# Mutating a helical minibinder against a CHAP domain

The starting design was a 72-residue minibinder that laid two helices against a CHAP domain-containing protein from Actinomycetes.

Target sequence: MATASEVLRIAAGEIGYSRWTDPQPGTKYGRWYAQSHGSYYGASGVPFCAMFVSWVMSRAGQAFPGLPAAYVPYVLSAGRSRAVSTRSARPGDIVIFNWDGGVVDHIGFIEANHGSYIQTIEGNTNNGRVARRTRAWNTIAAILRPAYSGGATSSGGGTASSGGTGRLT

Starting binder sequence: QSIYEQLKEPILIKMLLARQQVKNELHDRLEDLEALGGGDDGNPEVREIKRDIRMLRDQIAKIRAVIRRLRA

A model of the two together, with the target as the first chain:
Amino acid sequence: MATASEVLRIAAGEIGYSRWTDPQPGTKYGRWYAQSHGSYYGASGVPFCAMFVSWVMSRAGQAFPGLPAAYVPYVLSAGRSRAVSTRSARPGDIVIFNWDGGVVDHIGFIEANHGSYIQTIEGNTNNGRVARRTRAWNTIAAILRPAYSGGATSSGGGTASSGGTGRLT
Amino acid sequence: QSIYEQLKEPILIKMLLARQQVKNELHDRLEDLEALGGGDDGNPEVREIKRDIRMLRDQIAKIRAVIRRLRA
């Protein structure tokens, strides 16, 4: 069992990864996932946001229902019992996004709750990168809380910098 | 029934993930346009992107529904 701070440190350590500068086919997270789930996941073009979250949780040794997974709607359905109020989001929570009201689209980690917006660490964002993002509340479909040891801290040491590009979400 | 009903689950998963990737790329492009000040519906590219995202959303929902029935 890990702490929220450990998970966020592992996730933040991946910031700057780009699928476009990865020298191998696919992504490092897809190739990792493919080892136990089939070679398709290591191919070019496979979205890696859920596999990134899975990779971070596996690296930290933190279990979560339905992880490892490659498909965001499955994480939501498998993790329903861990859902918390979206406005109560705190560092280390898993955030699930819905851009348009349909099937949920995207996933990441909450790094900080700033009250009027949240800061995240996400894979497959900012043109195929692992990056920090600033996200509005209206893009969030669910917040899922892993069973961390000692609980997530409100004073966790995420950086204050945003993803820096004025994103829609 | 939809055209997806004739397909095996591994093929459906590949189609689902490919569509999700295109949808995410279009969302990223929409965000880039917003950052440049051209993100409103007066921009023809924004309208086209939003139409394509809606189409992909609907296709993803149909493919997902078929996969769920096959697993039931």

Helix 1 supplied most of the interface. Its K14, L16, L17 and Q21 lay against a target patch formed by Y40, Y41, P47 and Y71, and its Q20 hydrogen-bonded to the backbone of target D105. Further along, binder K23 paired with target D100 and D105, binder H27 rested on target W99, and binder E31 formed salt bridges with target R133 and R135. From helix 2, I53, R57 and I60 covered the target loop carrying D100, G102 and V103, while binder R64 reached target Y71, P73 and V103.

All structures and effects described here were computed, by comparing predicted interfaces, and none was measured. Every mutation was made in the binder, and each variant was judged against the parent sequence, meaning the best design up to that point.

## 1. Variant E31G

E31G, in helix 1, was predicted to be strongly deleterious. The glutamate had offered a negative charge to R133 and R135, neighbours on a target strand. Glycine has no side chain to do this and also tends to loosen a helix. The variant could not be placed reliably on the target, and E31 was retained.

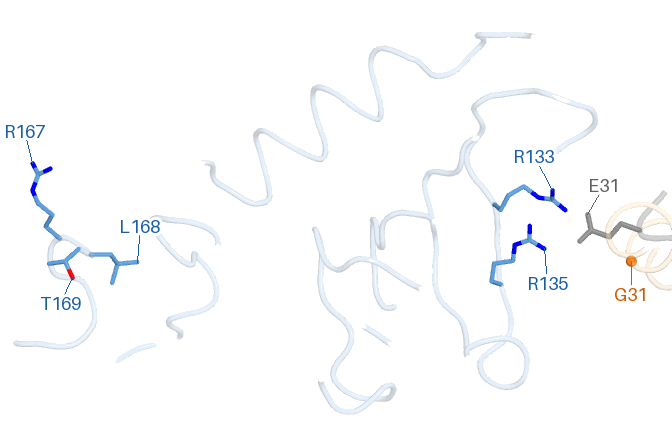
The E31G site near target R133 and R135, with the old side chain in gray, the new residue in orange and the target in blue. Throughout, dashed lines are the polar contacts of just the one model drawn; the text counts only contacts that most of the models share.

## 2. Variant R19K

R19K came out ahead in the prediction. Neither arginine nor lysine at this helix 1 position kept a stable contact with the target, but the binder settled differently. Binder D28 gained a hydrogen bond to target T125 and binder D32 a salt bridge with target R133, while helix 2 lost some packing on target G102 and V103. The benefit was presumably indirect, since the charge was unchanged. R19K entered the parent sequence.

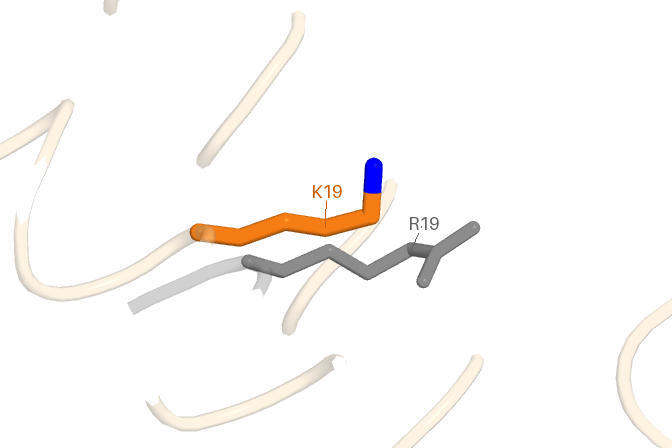
The R19K site, with no target residue near enough to be shown.

## 3. Variant E31N

E31N was expected to hurt badly. Asparagine is polar, but it is neutral and shorter than glutamate, so it could not reproduce the salt bridges to target R133 and R135. No dependable binding arrangement emerged, suggesting that polarity alone was not enough here. The mutation was discarded.

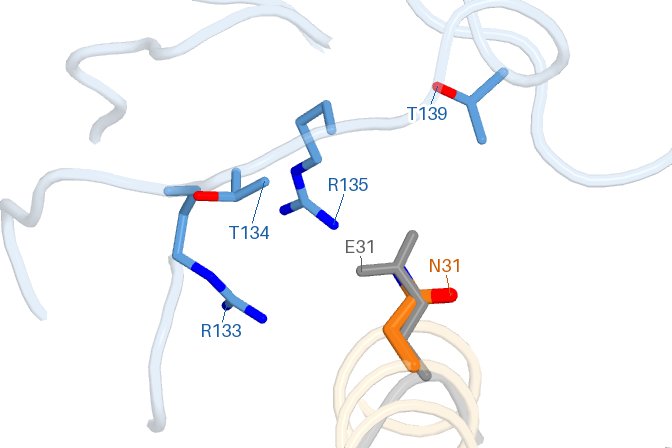
The E31N site with target R133, T134, R135 and T139.

## 4. Variant D32N

D32N underperformed in silico. Exchanging the carboxylate for a similarly sized amide removed the salt bridge to target R133, and N32 found no lasting partner. The binder moved, losing the bond from its D28 to target T125 and the contacts of its Q20 and N24 with target D105. New bonds from binder Q21 to target N124 and binder H27 to target D100 evidently did not compensate. The charge seemed useful in this pose, and D32 stayed.

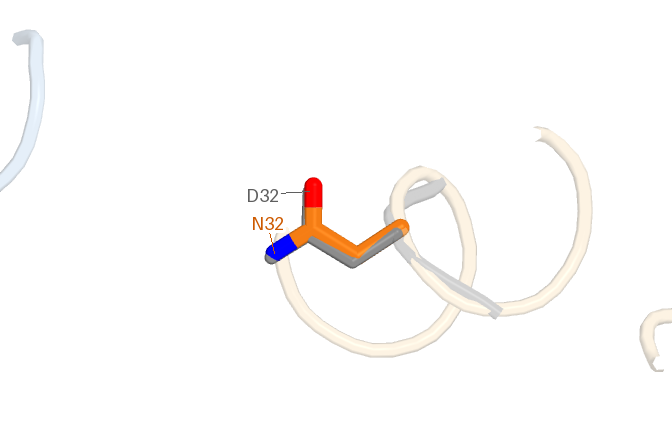
The D32N site, with the old binder superimposed on the new pose and no target residue within drawing range.

## 5. Variant D28Y

D28Y fell far behind in the prediction. The aspartate, one helical turn before E31, had hydrogen-bonded to target T125, leaned on target R133 and paired with target R135. Tyrosine removed the charge and brought a bulky ring into this polar site, either of which might explain why the binding mode became uncertain. The parent sequence was unchanged.

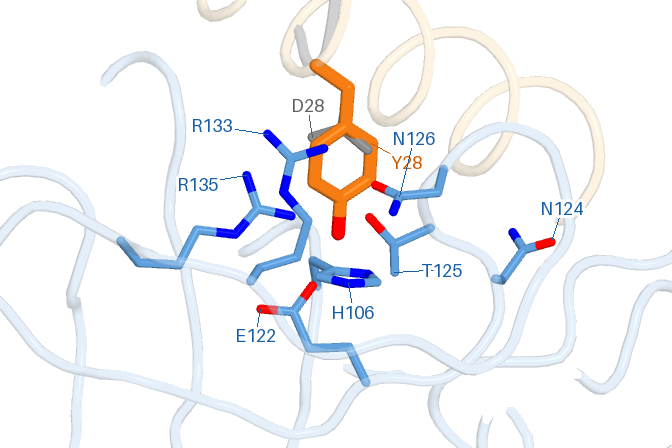
The D28Y variant superimposed on the earlier pose, near target residues including T125, R133 and R135.

## 6. Variant E31K

E31K was predicted to be highly deleterious. It put a positive side chain where glutamate had paired with target R133 and R135, probably turning attraction into repulsion. As with glycine and asparagine, the model found no convincing placement, so the loss of the acid may have been sufficient by itself. Glutamate was kept.

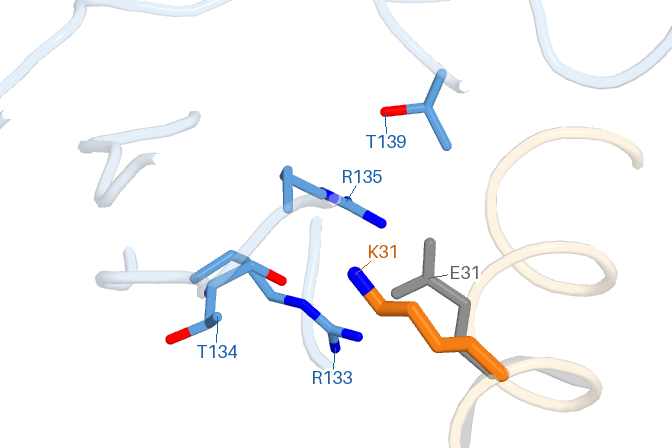
The E31K variant overlaid on the earlier pose, with target R133, T134, R135 and T139.

## 7. Variant E25W

E25W underperformed by a wide margin in silico and was dropped. Binder E25, in helix 1, had no persistent partner on the target, yet the tryptophan variant gave no trustworthy complex. The contacts did not explain this. A large ring may have crowded the edge of the interface, or the lost negative charge may have mattered at a distance.

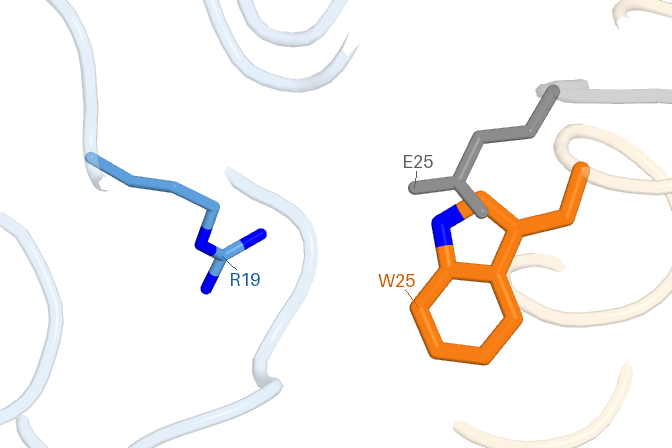
The E25W site beside the target's R19.

## 8. Variant A18P

A18P was expected to help greatly. The alanine had made no regular target contact, and the proline only grazed target Y40. The larger changes lay elsewhere: binder E9 gained a hydrogen bond to target Y74, and binder I13 packed against target Y71 and Y74. Meanwhile binder D28 let go of target T125 and R135, and binder D32 of target R133.

Proline lacks a backbone amide hydrogen and usually disturbs a helix. Here a small bend may have brought the early turns of helix 1 onto the tyrosines, although that remained an inference. A18P joined R19K in the parent sequence.

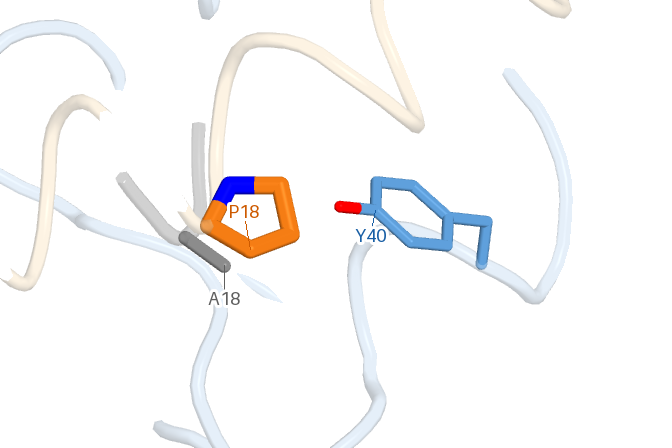
The A18P site next to target Y40.

## 9. Variant E9L

E9L came out behind in the prediction. Leucine could not replace the glutamate's hydrogen bond to target Y74 and made no consistent contact of its own. Binder I13 and R71 also lost hold of Y74, and binder R64 left target Y71. Although binder D28 recovered its bonds to target T125 and R135, the looser fit around the tyrosines apparently counted for more. E9 was retained.

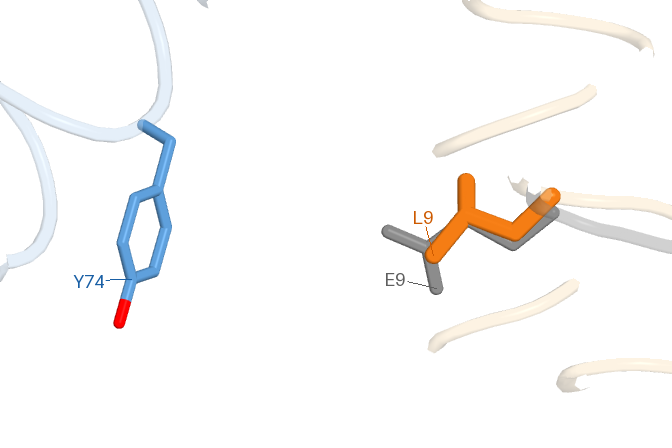
The E9L site with target Y74.

## 10. Variant Q20L

Q20L was predicted to be deleterious. From the middle of helix 1, the glutamine had hydrogen-bonded to both the backbone and the side chain of target D105. Leucine packed on target Y71 instead, while binder R64 lost its contact with that ring and the backbone of binder K14 gained a bond to target Y40. A purely hydrophobic side chain probably left polar target groups without a partner. The glutamine stayed.

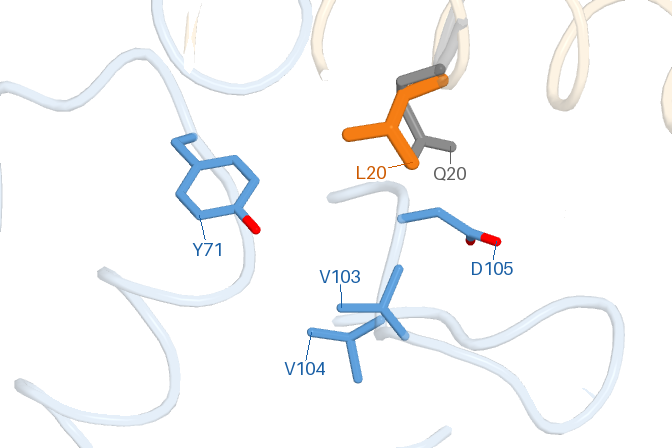
The Q20L site among target Y71, V103, V104 and D105.

## 11. Variant N24L

N24L was expected to hurt and was not adopted. The asparagine, a turn further along helix 1, had hydrogen-bonded to target W99, whereas leucine rested on target H106. Binder K23 and H27 gained contacts with target D100, but binder Q20 lost a hydrogen bond to target D105 and binder R64 came off target Y71. The larger, nonpolar side chain may have disturbed the fit of its neighbours.

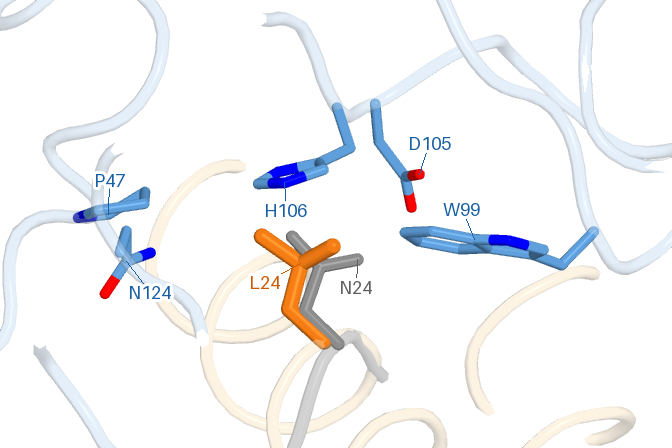
The N24L site with target residues including W99, D105 and H106.

## 12. Variant R64E

R64E, in helix 2, was predicted to be neutral. The arginine had lain across target Y71 and V103, and the glutamate held neither. The binder repositioned, bringing its L17 onto target Y41 and Y71 and its Q20 to the backbone of target V72. In exchange, binder E9 and I13 left target Y74, and Q20 lost a bond to target D105. Gains and losses appeared to balance, and the parent sequence kept R64.

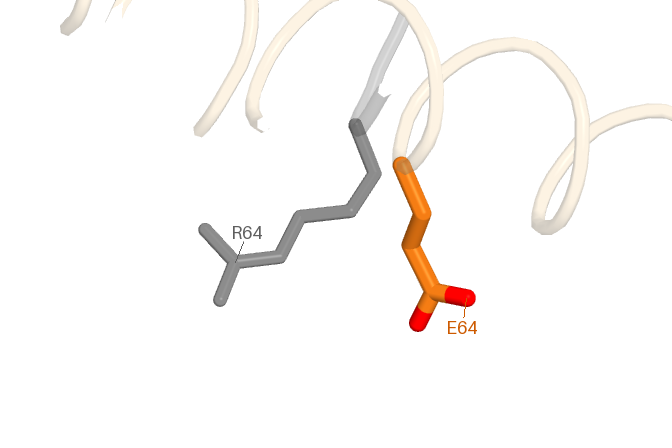
The R64E site, with the old binder superimposed on the new pose and no target residue close enough to draw.

## 13. Variant D28Q

D28Q came out far behind in the prediction. In this parent sequence, the aspartate bonded to the backbone of target N126 and formed a salt bridge with target R133. Glutamine merely brushed R133. Binder H27 and R57 gained bonds to target D100, but binder E9 and I13 lost target Y74. Since both a flexible amide and an aromatic ring had fared poorly here, the missing negative charge was the likeliest common cause. The variant was set aside.

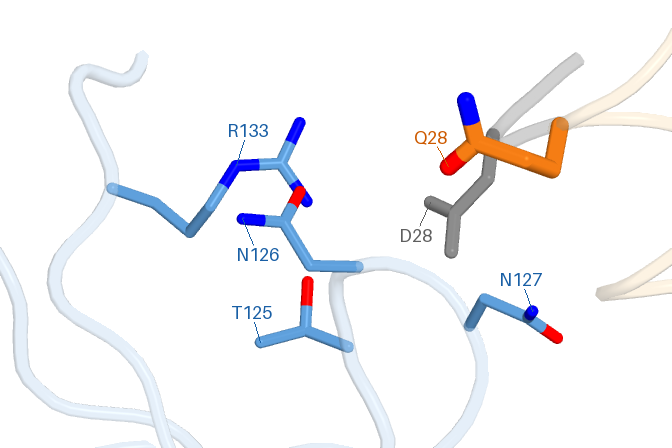
The D28Q site with target T125, N126, N127 and R133.

## 14. Variant D28E, R64E, I67L

The combination of D28E, R64E and I67L outperformed the parent sequence in silico. Binder E28 kept the salt bridge to target R133 and, with its extra methylene, reached the backbone of target N127 as well as N126. In helix 2, E64 now hydrogen-bonded to target Y71 while packing on it and on target V103. L67 lay against target Y71 and Y74, where isoleucine had only skimmed Y74.

Binder L17 also spread onto target Y41, A70 and Y71, although binder Q20 lost contacts with target D105 and binder R71 its hydrogen bond to target Y74. R64E alone had been neutral and the other mutations were not tried separately, so the gain belonged to the set. All three were carried forward.

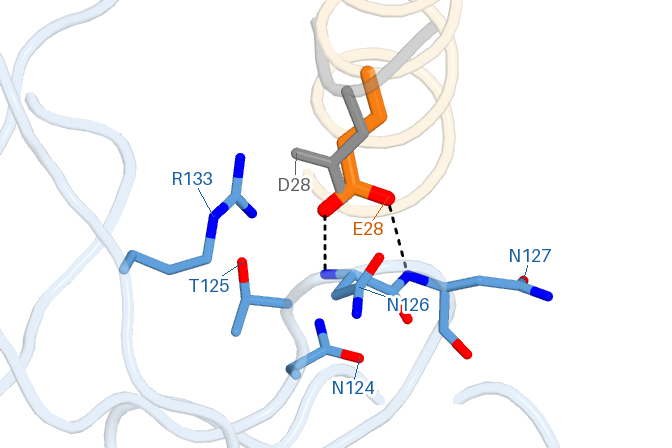
The D28E site with target N124, T125, N126, N127 and R133.

## 15. Variant N24G

N24G came out level in the prediction. Glycine gave up the hydrogen bond to target W99, and binder Q20 moved its packing from target Y71 to D105. That bond therefore seemed dispensable, at least in this background, and the earlier penalty for leucine more likely reflected what it added than what it removed. With no gain, N24 remained.

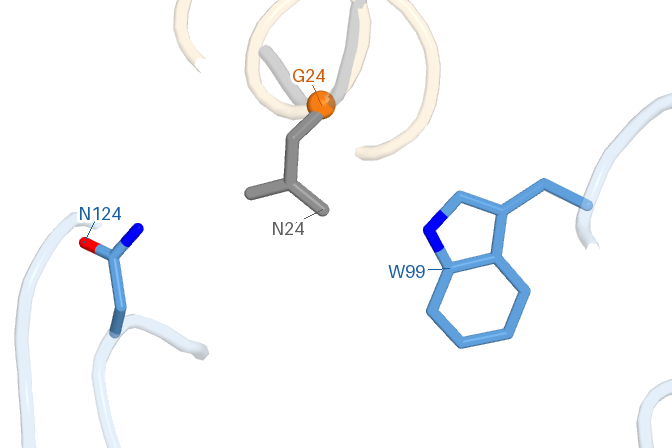
The N24G site with target W99 and N124.

## 16. Variant E31I, I60L, L67V

Together, E31I, I60L and L67V were expected to hurt. Isoleucine at 31 made only glancing contact with target R133 and R135 in place of the salt bridges. L60 lost target V103, and the shorter V67 no longer reached target Y71 or Y74. The binder slid, with its I13 leaving those tyrosines for target Y40, its L12 arriving at Y71 and its E9 releasing Y74. Any of the mutations could have contributed, and none was kept.

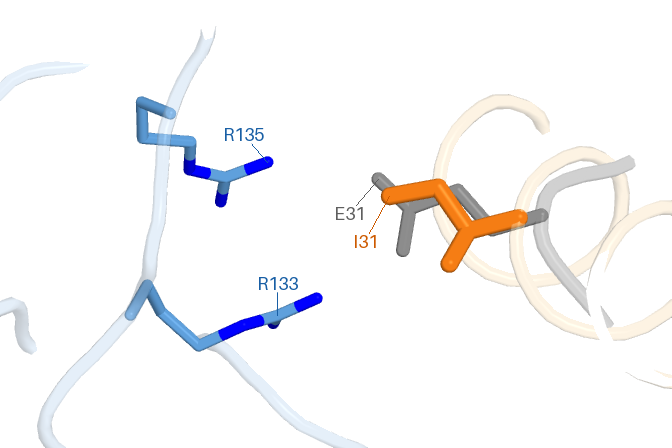
The E31I site facing target R133 and R135.

## 17. Variant A61L

A61L was predicted to make no appreciable difference. The helix 2 alanine had scarcely reached target V103, whereas leucine packed on both G102 and V103. Binder E28 gained a bond to target T125, but binder L17 lost target Y41 and A70. Extra packing on the loop may simply have been offset along helix 1, and the parent sequence stood.

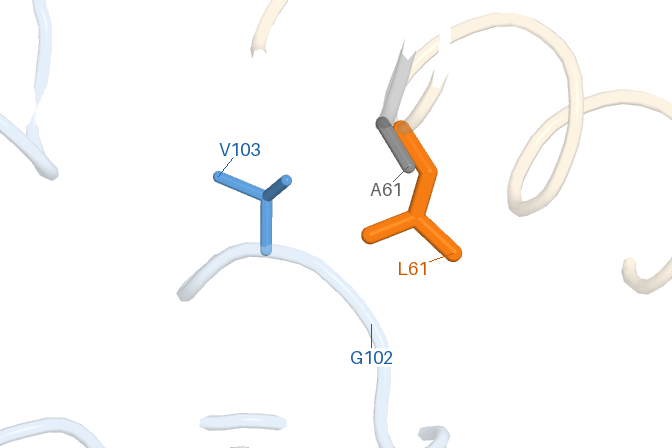
The A61L site against target G102 and V103.

## 18. Variant K14Y, L17V, E31R

K14Y, L17V and E31R jointly underperformed severely in silico. Y14 did not maintain the lysine's packing on target Y40. The smaller V17 still touched target P47 and Y71 but not Y41 or A70. R31 placed a positive charge close to target R133 and R135. Binder E9 and I13 also lost target Y74, and binder E28 its bond to target N126, while binder Q20 gained packing on target V72. Repulsion fitted the earlier results at position 31, but its share could not be separated. The set was rejected.

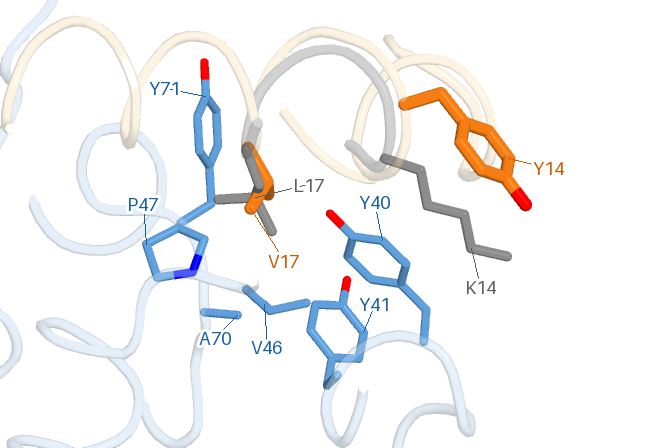
The L17V and K14Y sites with target Y40, Y41, V46, P47, A70 and Y71.

## The resulting design

The best design was variant 14, which carried A18P, R19K, D28E, R64E and I67L. It came out far ahead of the starting design in the prediction, and its interface was modelled with confidence.

Final binder sequence: QSIYEQLKEPILIKMLLPKQQVKNELHERLEDLEALGGGDDGNPEVREIKRDIRMLRDQIAKIEAVLRRLRA

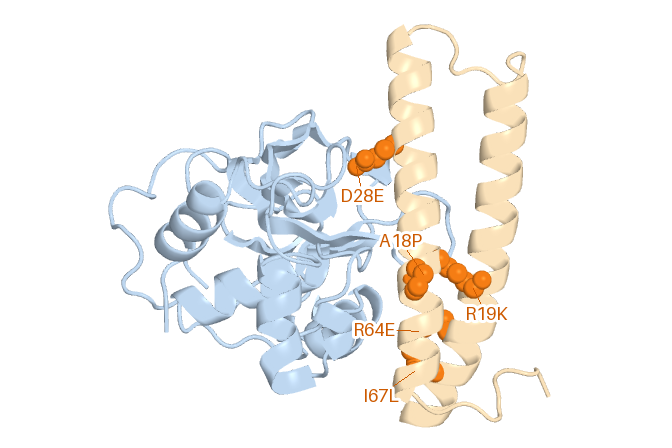
The whole final complex, with the target in pale blue, the binder in pale orange and the side chains that differ from the start as orange spheres.

## What the predictions favored

The clearest preference was for acidic side chains at binder positions 28 and 31, facing target R133 and R135. Every variant that removed either charge fell behind, usually far behind, whether the replacement was small, polar, hydrophobic or basic. An acid at 32 was also preferred in one pose, though its salt bridge later disappeared.

Around target Y71 and Y74, the favored design combined aliphatic packing from binder I13, L16, L17 and L67 with hydrogen bonds from binder E9 and E64. L17 also covered target Y41, P47 and A70. Variants that shortened 17 or 67 did worse, though only in company with other mutations.

In the middle of the interface, the predictions favored glutamine over leucine at binder position 20, and accepted asparagine or glycine at 24 but penalized leucine. Binder K23, H27, I53 and R57 met target D100 in the final model but were never varied, and extra bulk at 61 brought no net gain.

Finally, proline at 18 and lysine at 19 were favored despite little or no direct contact, probably through how the binder sat. Such positions were not all free to change, as tryptophan at 25 showed. The main things to avoid were loss of negative charge opposite the target's arginines and hydrophobic replacements for the polar residues at 9, 20, 24 and 25.